Student: The target is the bacterial protein Aec77: MFGDSGGQSSYSLRVVDESDRTSADCTPPFVALTGIRCSTAHITETDNAWLYSLSHQTSDFGESEWIHFTGTGYLLRTDAWSYPVLRLKRLGLSKTFRRLVVTLIRRYGVSLIHLDASAGYLPGLPTFDW

The starting minibinder is: SELIEILEPAEYKLEFAPFEIVDNSNLSEKEKSEYLDKMEDKQDEFFDFAYKIVEKIEKELNQ

Structure prediction before any mutation:
């Protein structure tokens, strides 16, 4: 049984609720998230500097709660906000970066974006030297 | 605040709808880019205005 609306299909689709389990509970065993990993070459040096700064904020409810520095890149939880792209704009991230984020969410159906310096390039997306 | 949540549609209704529109269009890449730029600016202005209105209403309703 899913404690929230259960009907958030992205979660319940990954939970196997085998028919006729002997257990009396139907609590889903996990929440599965879909992510994509790609190179930091897909972002500009300026946006990298902004992501680094935002991921190291220490204020309560700061951007570090959804933008995490990983040592070699960043992990973004794009489902943390109803309007993640607008928030990125107001934080100062470039139009180029926001278009990348929208593309990844729409084309690949992901809610986690892992940018990593050692990761490969995604086809059809621009890269930048820096 | 609680009223700001009314302005946060579930998905694609405000942020992603222009992208879906251009993906289904015969526009050139330049025209798509110009349209998306314009719509993003309009959405930002709309939310800024709407947020201020909701904040005012919320103060009156929560008194």
């Amino acid at each position: 049984m899913f404690g929230d609306s259960g009907g958030q299909s992205s979660y319940s689709l990954r939970v196997v609720d085998e028919s006729d389990r002997t257990s009396a509970d139907c609590t889903p065993p996990f929440v599965a998230l879909t992510g994509i990993r790609c190179s930091t070459a897909h972002i500009t040096e300026t946006d990298n500097a902004w992501l680094y700064s935002l991921s190291h904020q220490t204020s309560d409810f700061g951007e570090s709660e959804w933008i995490h520095f990983t040592g070699t890149g960043y992990l973004l939880r794009t489902d943390a906000w109803s309007y993640p792209v607008l928030r990125l704009k107001r934080l100062g991230l470039s139009k180029t970066f926001r278009r990348l984020v929208v593309t990844l969410i729409r084309r690949y159906g992901v809610s986690l974006i892992h940018l990593d310096a050692s990761a490969g390039y995604l086809p059809g997306l621009p890269t930048f030297d820096w | 605040s609680e009223l700001i949540e009314i302005l946060e549609p579930a998905e694609y209704k405000l942020e992603f709808a222009p992208f879906e529109i251009v993906d289904n269009s015969n526009l050139s890449e330049k025209e798509k880019s110009e349209y998306l730029d314009k719509m993003e600016d309009k959405q930002d202005e709309f939310f800024d205005f709407a947020y201020k209105i909701v904040e005012k209403i919320e103060k009156e309703l929560n008194q």

All structures and binding outcomes here are predictions from modeled complexes, not measurements.

If L14->K/F16->Y/D23->E were made, would you call the result a stronger or weaker binder?

Tutor: Weaker, by prediction. In the binder's first helix, F16 lies against target V102, I105 and R106, D23 forms a salt bridge with R106, and L14 has no steady partner. The variant cannot be placed reliably, so the responsible change is unclear.

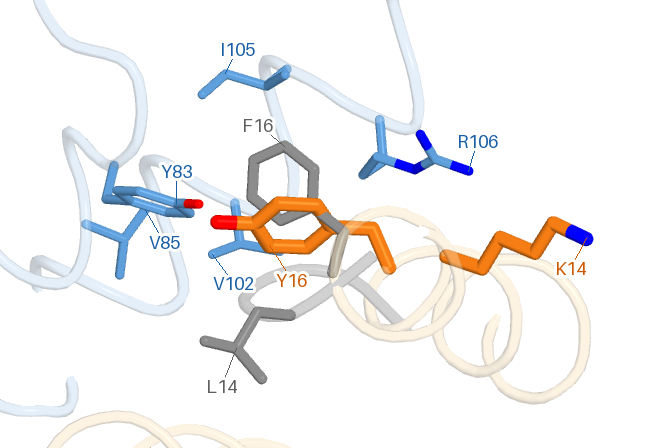
F16->Y and L14->K near target Y83, V85, V102, I105 and R106, with old side chains gray, new ones orange and target residues blue. Dashes in these pictures mark polar contacts in a single prediction; the text follows the consensus of the predictions, so the two can differ.

Student: What does Y12->N/M39->G do to affinity?

Tutor: It is predicted to reduce it. Neither original residue steadily touches the target, and the variant's placement is uncertain, so contacts offer no explanation. Glycine might destabilize the binder's second helix.

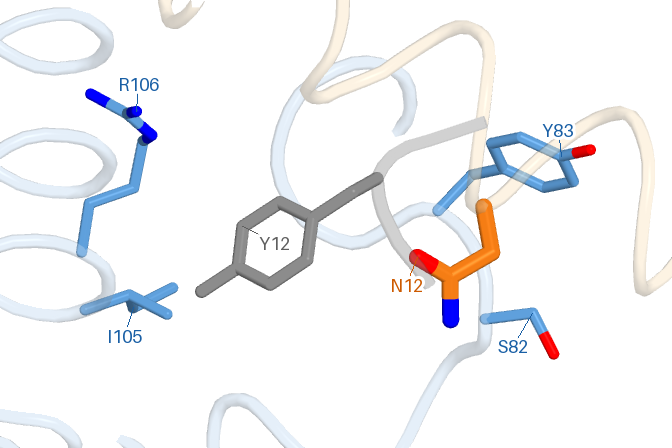
Y12->N overlaid on the earlier pose, with target S82, Y83, I105 and R106.

Student: Would swapping the best design so far for the E15->L variant improve our hit?

Tutor: No, it is a predicted setback, with no dependable binding arrangement. Binder E15 touches target Y83 and V85 and hydrogen-bonds to the backbone of V85 and L86. Leucine's side chain cannot make those bonds, which may matter in this design.

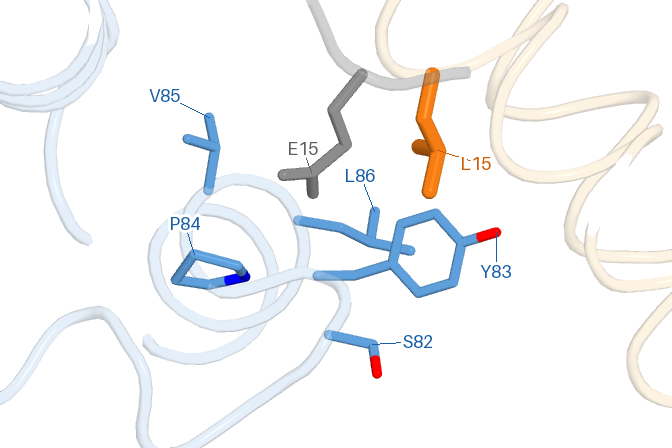
E15->L overlaid on the earlier pose, with target Y83, V85 and L86.

Student: Is D23->Q/F47->R likely to gain or lose affinity?

Tutor: It is expected to lose affinity, and its position on the target is uncertain. Glutamine removes the charge that pairs with target R106, while arginine replaces a second-helix ring resting on target L86. Either could hurt.

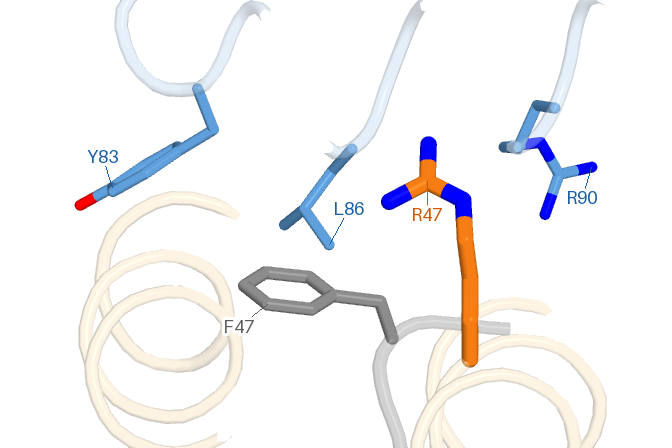
F47->R with target Y83, L86 and R90.

Student: Is binding enhanced by P9->R/E15->L?

Tutor: Yes, predicted binding is enhanced, and this becomes the best design so far. The binder shifts: L15 meets target V85 and L86, and binder E11 takes over the backbone hydrogen bonds, though D23 loses its salt bridge. R9 has no steady partner. Since E15->L alone fares worse, replacing proline matters here, perhaps by regularizing the first helix.

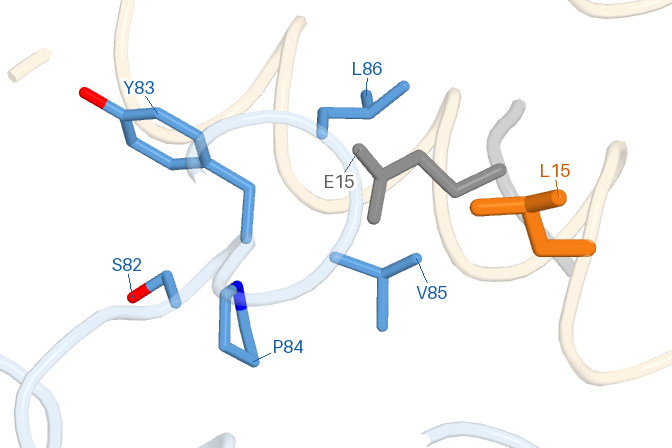
E15->L with target Y83, V85 and L86.

Student: Would E11->Q/L36->Q/F47->M make a stronger or weaker binder?

Tutor: Much weaker, by prediction, with no reliable placement. Binder E11 holds the target backbone at V85 and L86, L36 leans on target R99, and F47 covers L86 and K89. With all three altered, I cannot single one out.

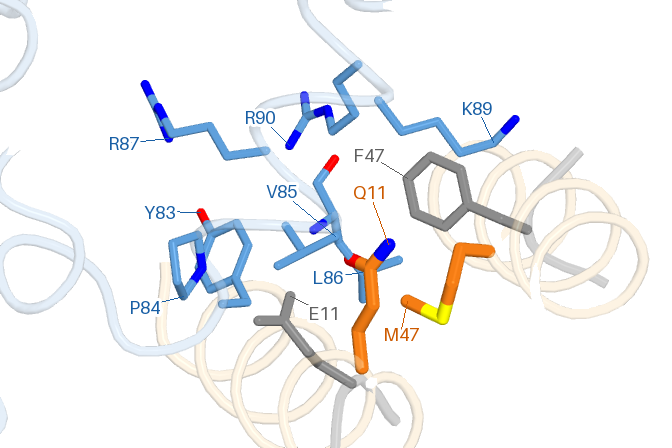
E11->Q and F47->M overlaid on the earlier pose, with target V85, L86 and K89.

Student: What does Y12->N alone do to affinity now?

Tutor: It raises predicted affinity greatly and is carried forward. Binder Y12 has no steady contact, whereas N12 touches target Y83. The binder shifts again, with E11 losing its bond to V85 and E8 reaching target L86 and pairing with R90. The smaller residue may permit this fit. Its earlier appearance, in a weaker variant, included M39->G and a different background.

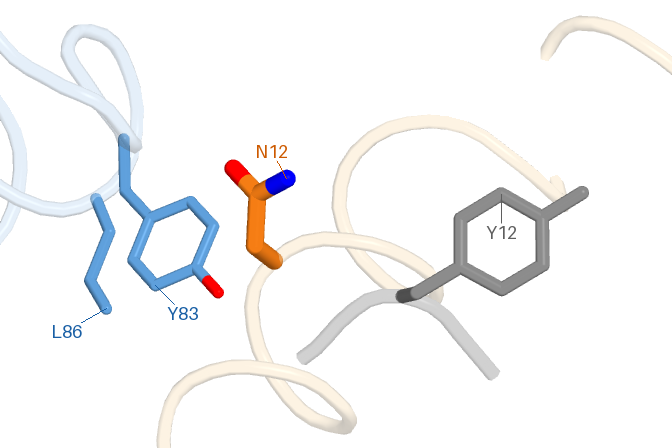
Y12->N with target Y83 and L86, the old binder overlaid on the new pose.

Student: Would E5->D/F19->K/Y51->R improve on the best design so far?

Tutor: No, it is a large predicted setback. Binder F19 rests on target R99 and V102, but lysine loses that contact. Y51 hydrogen-bonds to target R90, whereas arginine puts like charges together. Both plausibly hurt, while position 5 has no steady partner either way.

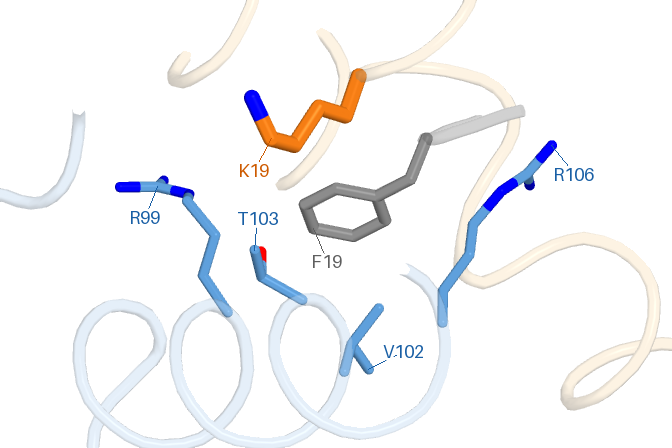
F19->K with target R99, V102, T103 and R106.

Student: Is E5->T/R9->W/F19->V likely to gain or lose affinity?

Tutor: It is likely to lose a great deal in the prediction. Binder V19 still reaches target V102 but not R99, W9 loses the contact R9 now has with target Y83, and T5 remains uninvolved. The binder shifts, pulling E8 off L86 and R90. Valine may be too small, though it is not tested alone.

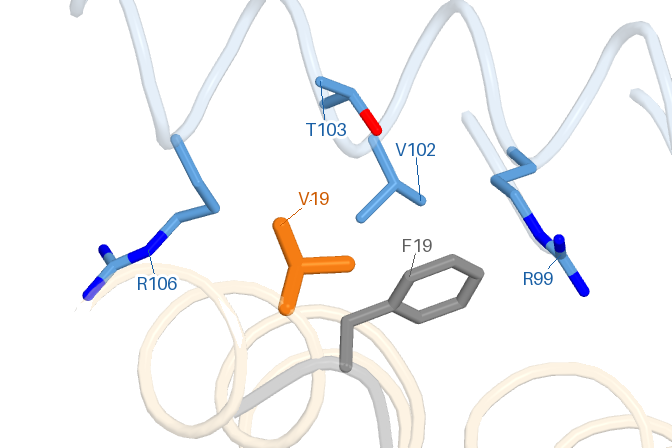
F19->V with target R99, V102, T103 and R106.

Student: Is binding enhanced by N12->G/D37->E/D44->L?

Tutor: No, modeled binding is sharply diminished, and the placement is uncertain. Binder N12 touches target Y83, while D37 and D44 pair with target R99 and K89. Glycine removes a side chain and leucine removes a complementary charge, so there are several possible causes.

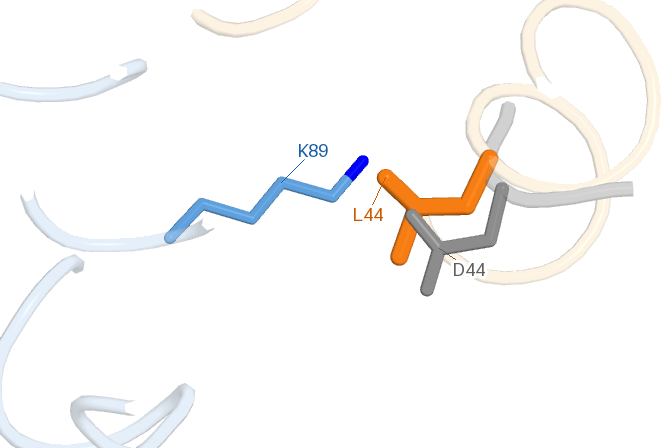
D44->L overlaid on the earlier pose, with target K89.

Student: Would E11->S/E20->R give a stronger or weaker binder?

Tutor: A far weaker one is predicted, without a trustworthy arrangement. Binder E11 now pairs with target K89 and R90, and E20 lies against R106. Removing both acids and adding a positive charge probably suits this basic surface poorly.

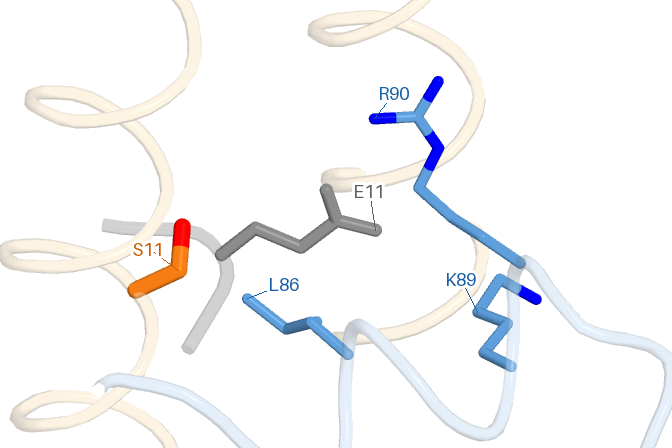
E11->S with target L86, K89 and R90.

Student: What does F16->A do to affinity?

Tutor: It reduces predicted affinity steeply. The binder's ring spans target V85, V102, I105 and R106, while alanine only grazes V102. This isolated change suggests that filling that largely hydrophobic patch is central to the interface.

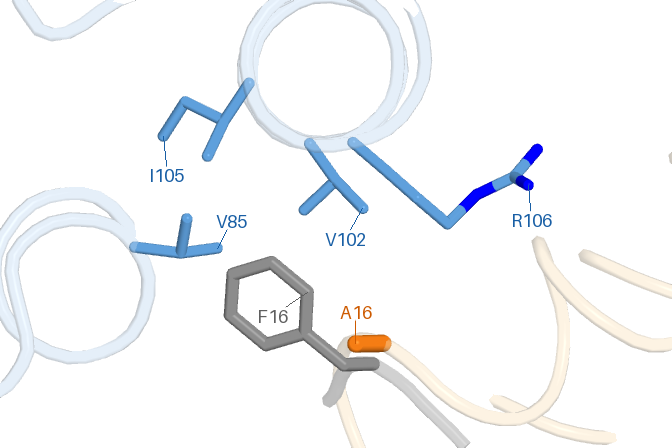
F16->A with target V85, V102, I105 and R106.

Student: Would switching to E8->W/R9->N improve our hit?

Tutor: No, the prediction is a setback. Binder W8 keeps contact with target Y83 and L86 but loses glutamate's salt bridge to R90, while N9 still touches Y83. Binder N12 gains hydrogen bonds to the target backbone, apparently too little compensation.

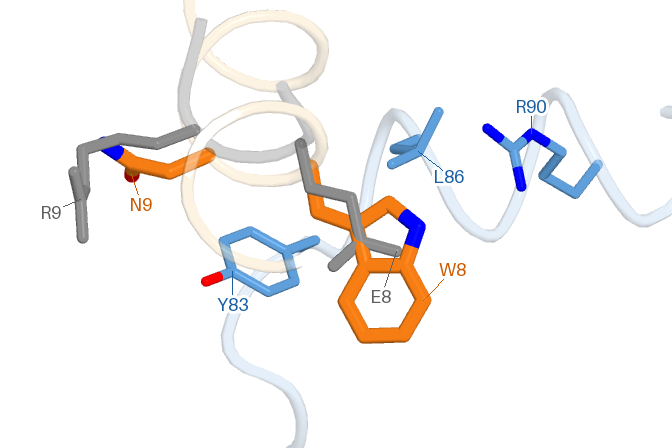
E8->W and R9->N with target Y83, L86 and R90.

Student: Is N12->R/D23->R likely to gain or lose affinity?

Tutor: A heavy loss is expected, and the binder has no clear placement. Arginine may crowd N12's spot beside target Y83. Binder D23, which has regained its salt bridge with target R106, becomes a residue likely to repel it.

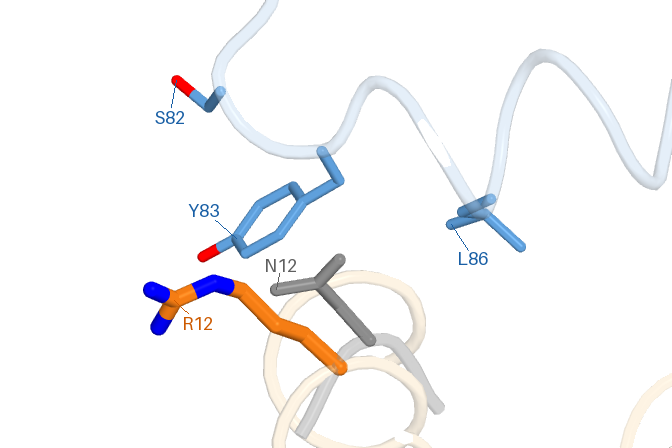
N12->R with target S82, Y83 and L86.

Student: Is binding enhanced by E40->V/Y51->K?

Tutor: No, it is greatly diminished in the model. Binder V40 still touches target K95 but loses the salt bridge to R99. K51 gives up tyrosine's hydrogen bond to target R90 and sits near positive K89. As with arginine at 51, repulsion may contribute.

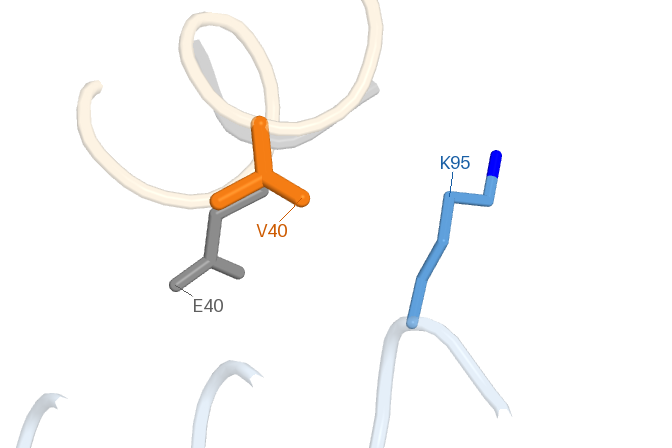
E40->V with target K95, the old binder overlaid on the new pose.

Student: With N12->W/E20->V, is the binder stronger or weaker?

Tutor: Much weaker, by prediction. Binder W12 spreads over target Y83, P84 and V85, but V20 only brushes R106, and binder Y51 loses its bond to R90. A wider local contact does not guarantee a better overall fit.

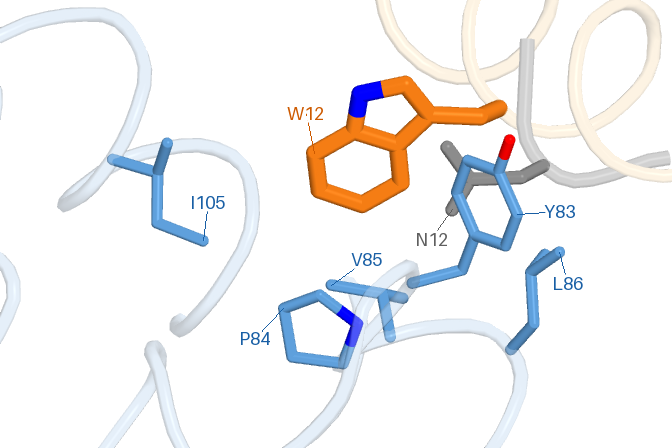
N12->W with target Y83, P84, V85 and L86.

Student: What does E11->D/F16->S do to affinity?

Tutor: It lowers predicted affinity sharply. The shorter D11 keeps its salt bridge with target K89 but loses R90. Binder S16 hydrogen-bonds to R106 while abandoning V85, V102 and I105. Given the alanine result, losing the ring is probably a major cause.

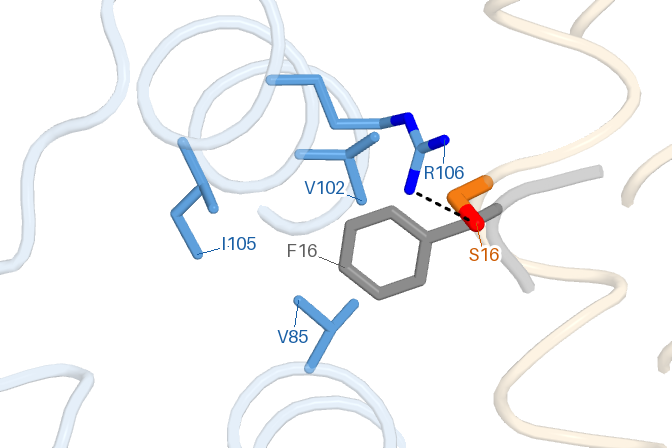
F16->S with target V85, V102, I105 and R106.

Student: Would D37->E/E40->D improve on the best design so far?

Tutor: No, it is a predicted setback. Both original binder acids form salt bridges with target R99. Afterward, E37 merely touches R99 and D40 pairs with K95. Total charge is unchanged, so side-chain reach seems to matter.

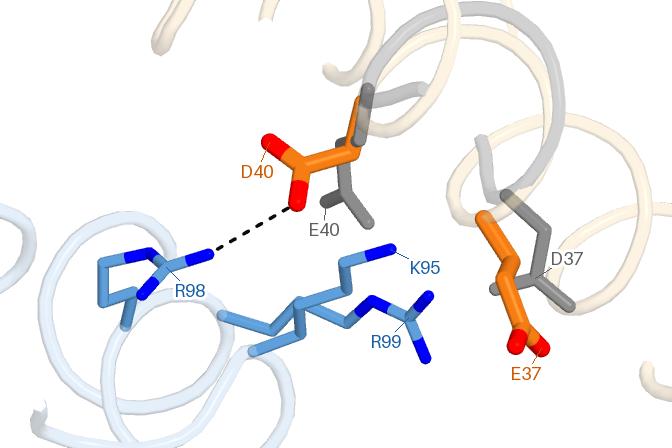
E40->D and D37->E with target K95, R98 and R99.

Student: Is L27->M/E40->M/D41->S likely to gain or lose affinity?

Tutor: It is predicted to gain affinity, and all three changes are kept. Binder M40 lies along target K95, giving up the R99 salt bridge. S41 replaces a salt bridge to K95 with a hydrogen bond, and binder D37 now pairs with that lysine. Loop position 27 has no steady contact before or after. Methionine may suit lysine's hydrocarbon stem, but no change is isolated.

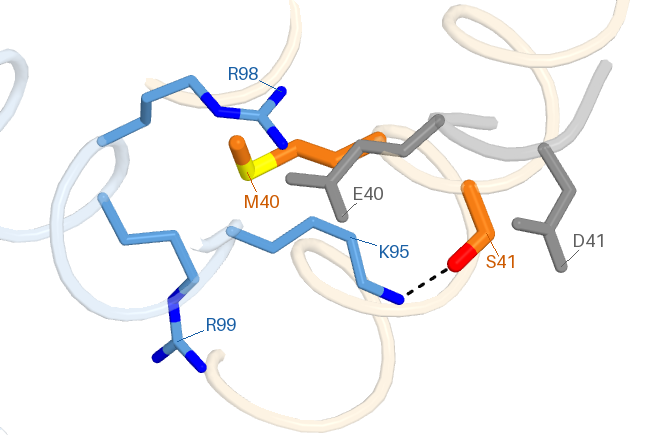
E40->M and D41->S with target K95, R98 and R99.

Student: Which design is best overall?

Tutor: That last variant, carrying P9->R/Y12->N/E15->L/L27->M/E40->M/D41->S. It is predicted to bind far better than the start, with a confidently modeled interface: SELIEILERAENKLLFAPFEIVDNSNMSEKEKSEYLDKMMSKQDEFFDFAYKIVEKIEKELNQ

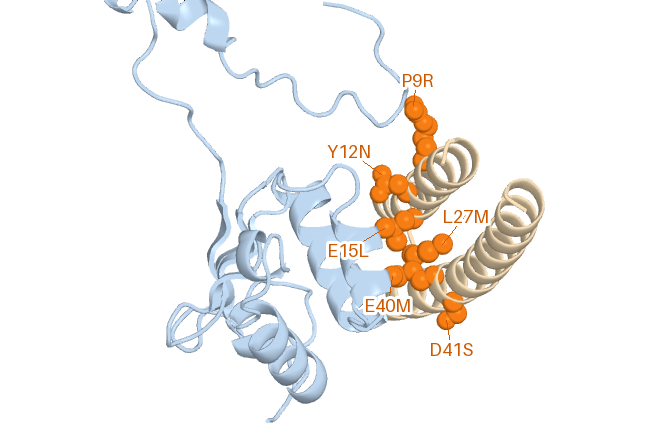
The final complex, with the target pale blue, the binder pale orange and side chains differing from the start as orange spheres.

Student: What does this target want from a binder?

Tutor: The predictions favor hydrophobic contacts bordered by well-placed acids. Binder F16 has the clearest support, covering target V102, I105 and R106. Beside it, L15 meets V85 and V102, and F19 meets R99, V102 and R106. Compact N12 suits the spot by target Y83 and L86, and with L15 present, arginine is favored over proline at 9.

Around these, binder acids E8, E11, D23 and D37 pair with target R90, K89, R106 and K95 respectively, while D44 reaches K89 and R98 and D48 reaches K89. Neutral residues serve too: binder M40 and S41 against K95, and Y51 hydrogen-bonding to R90.

The predictions argue against shrinking F16. Less certainly, because those changes come in combinations, they disfavor replacing the ring at 19, removing the acids at 8, 11 or 44, or putting positive residues at 20, 23 or 51, facing the target's own positive charges.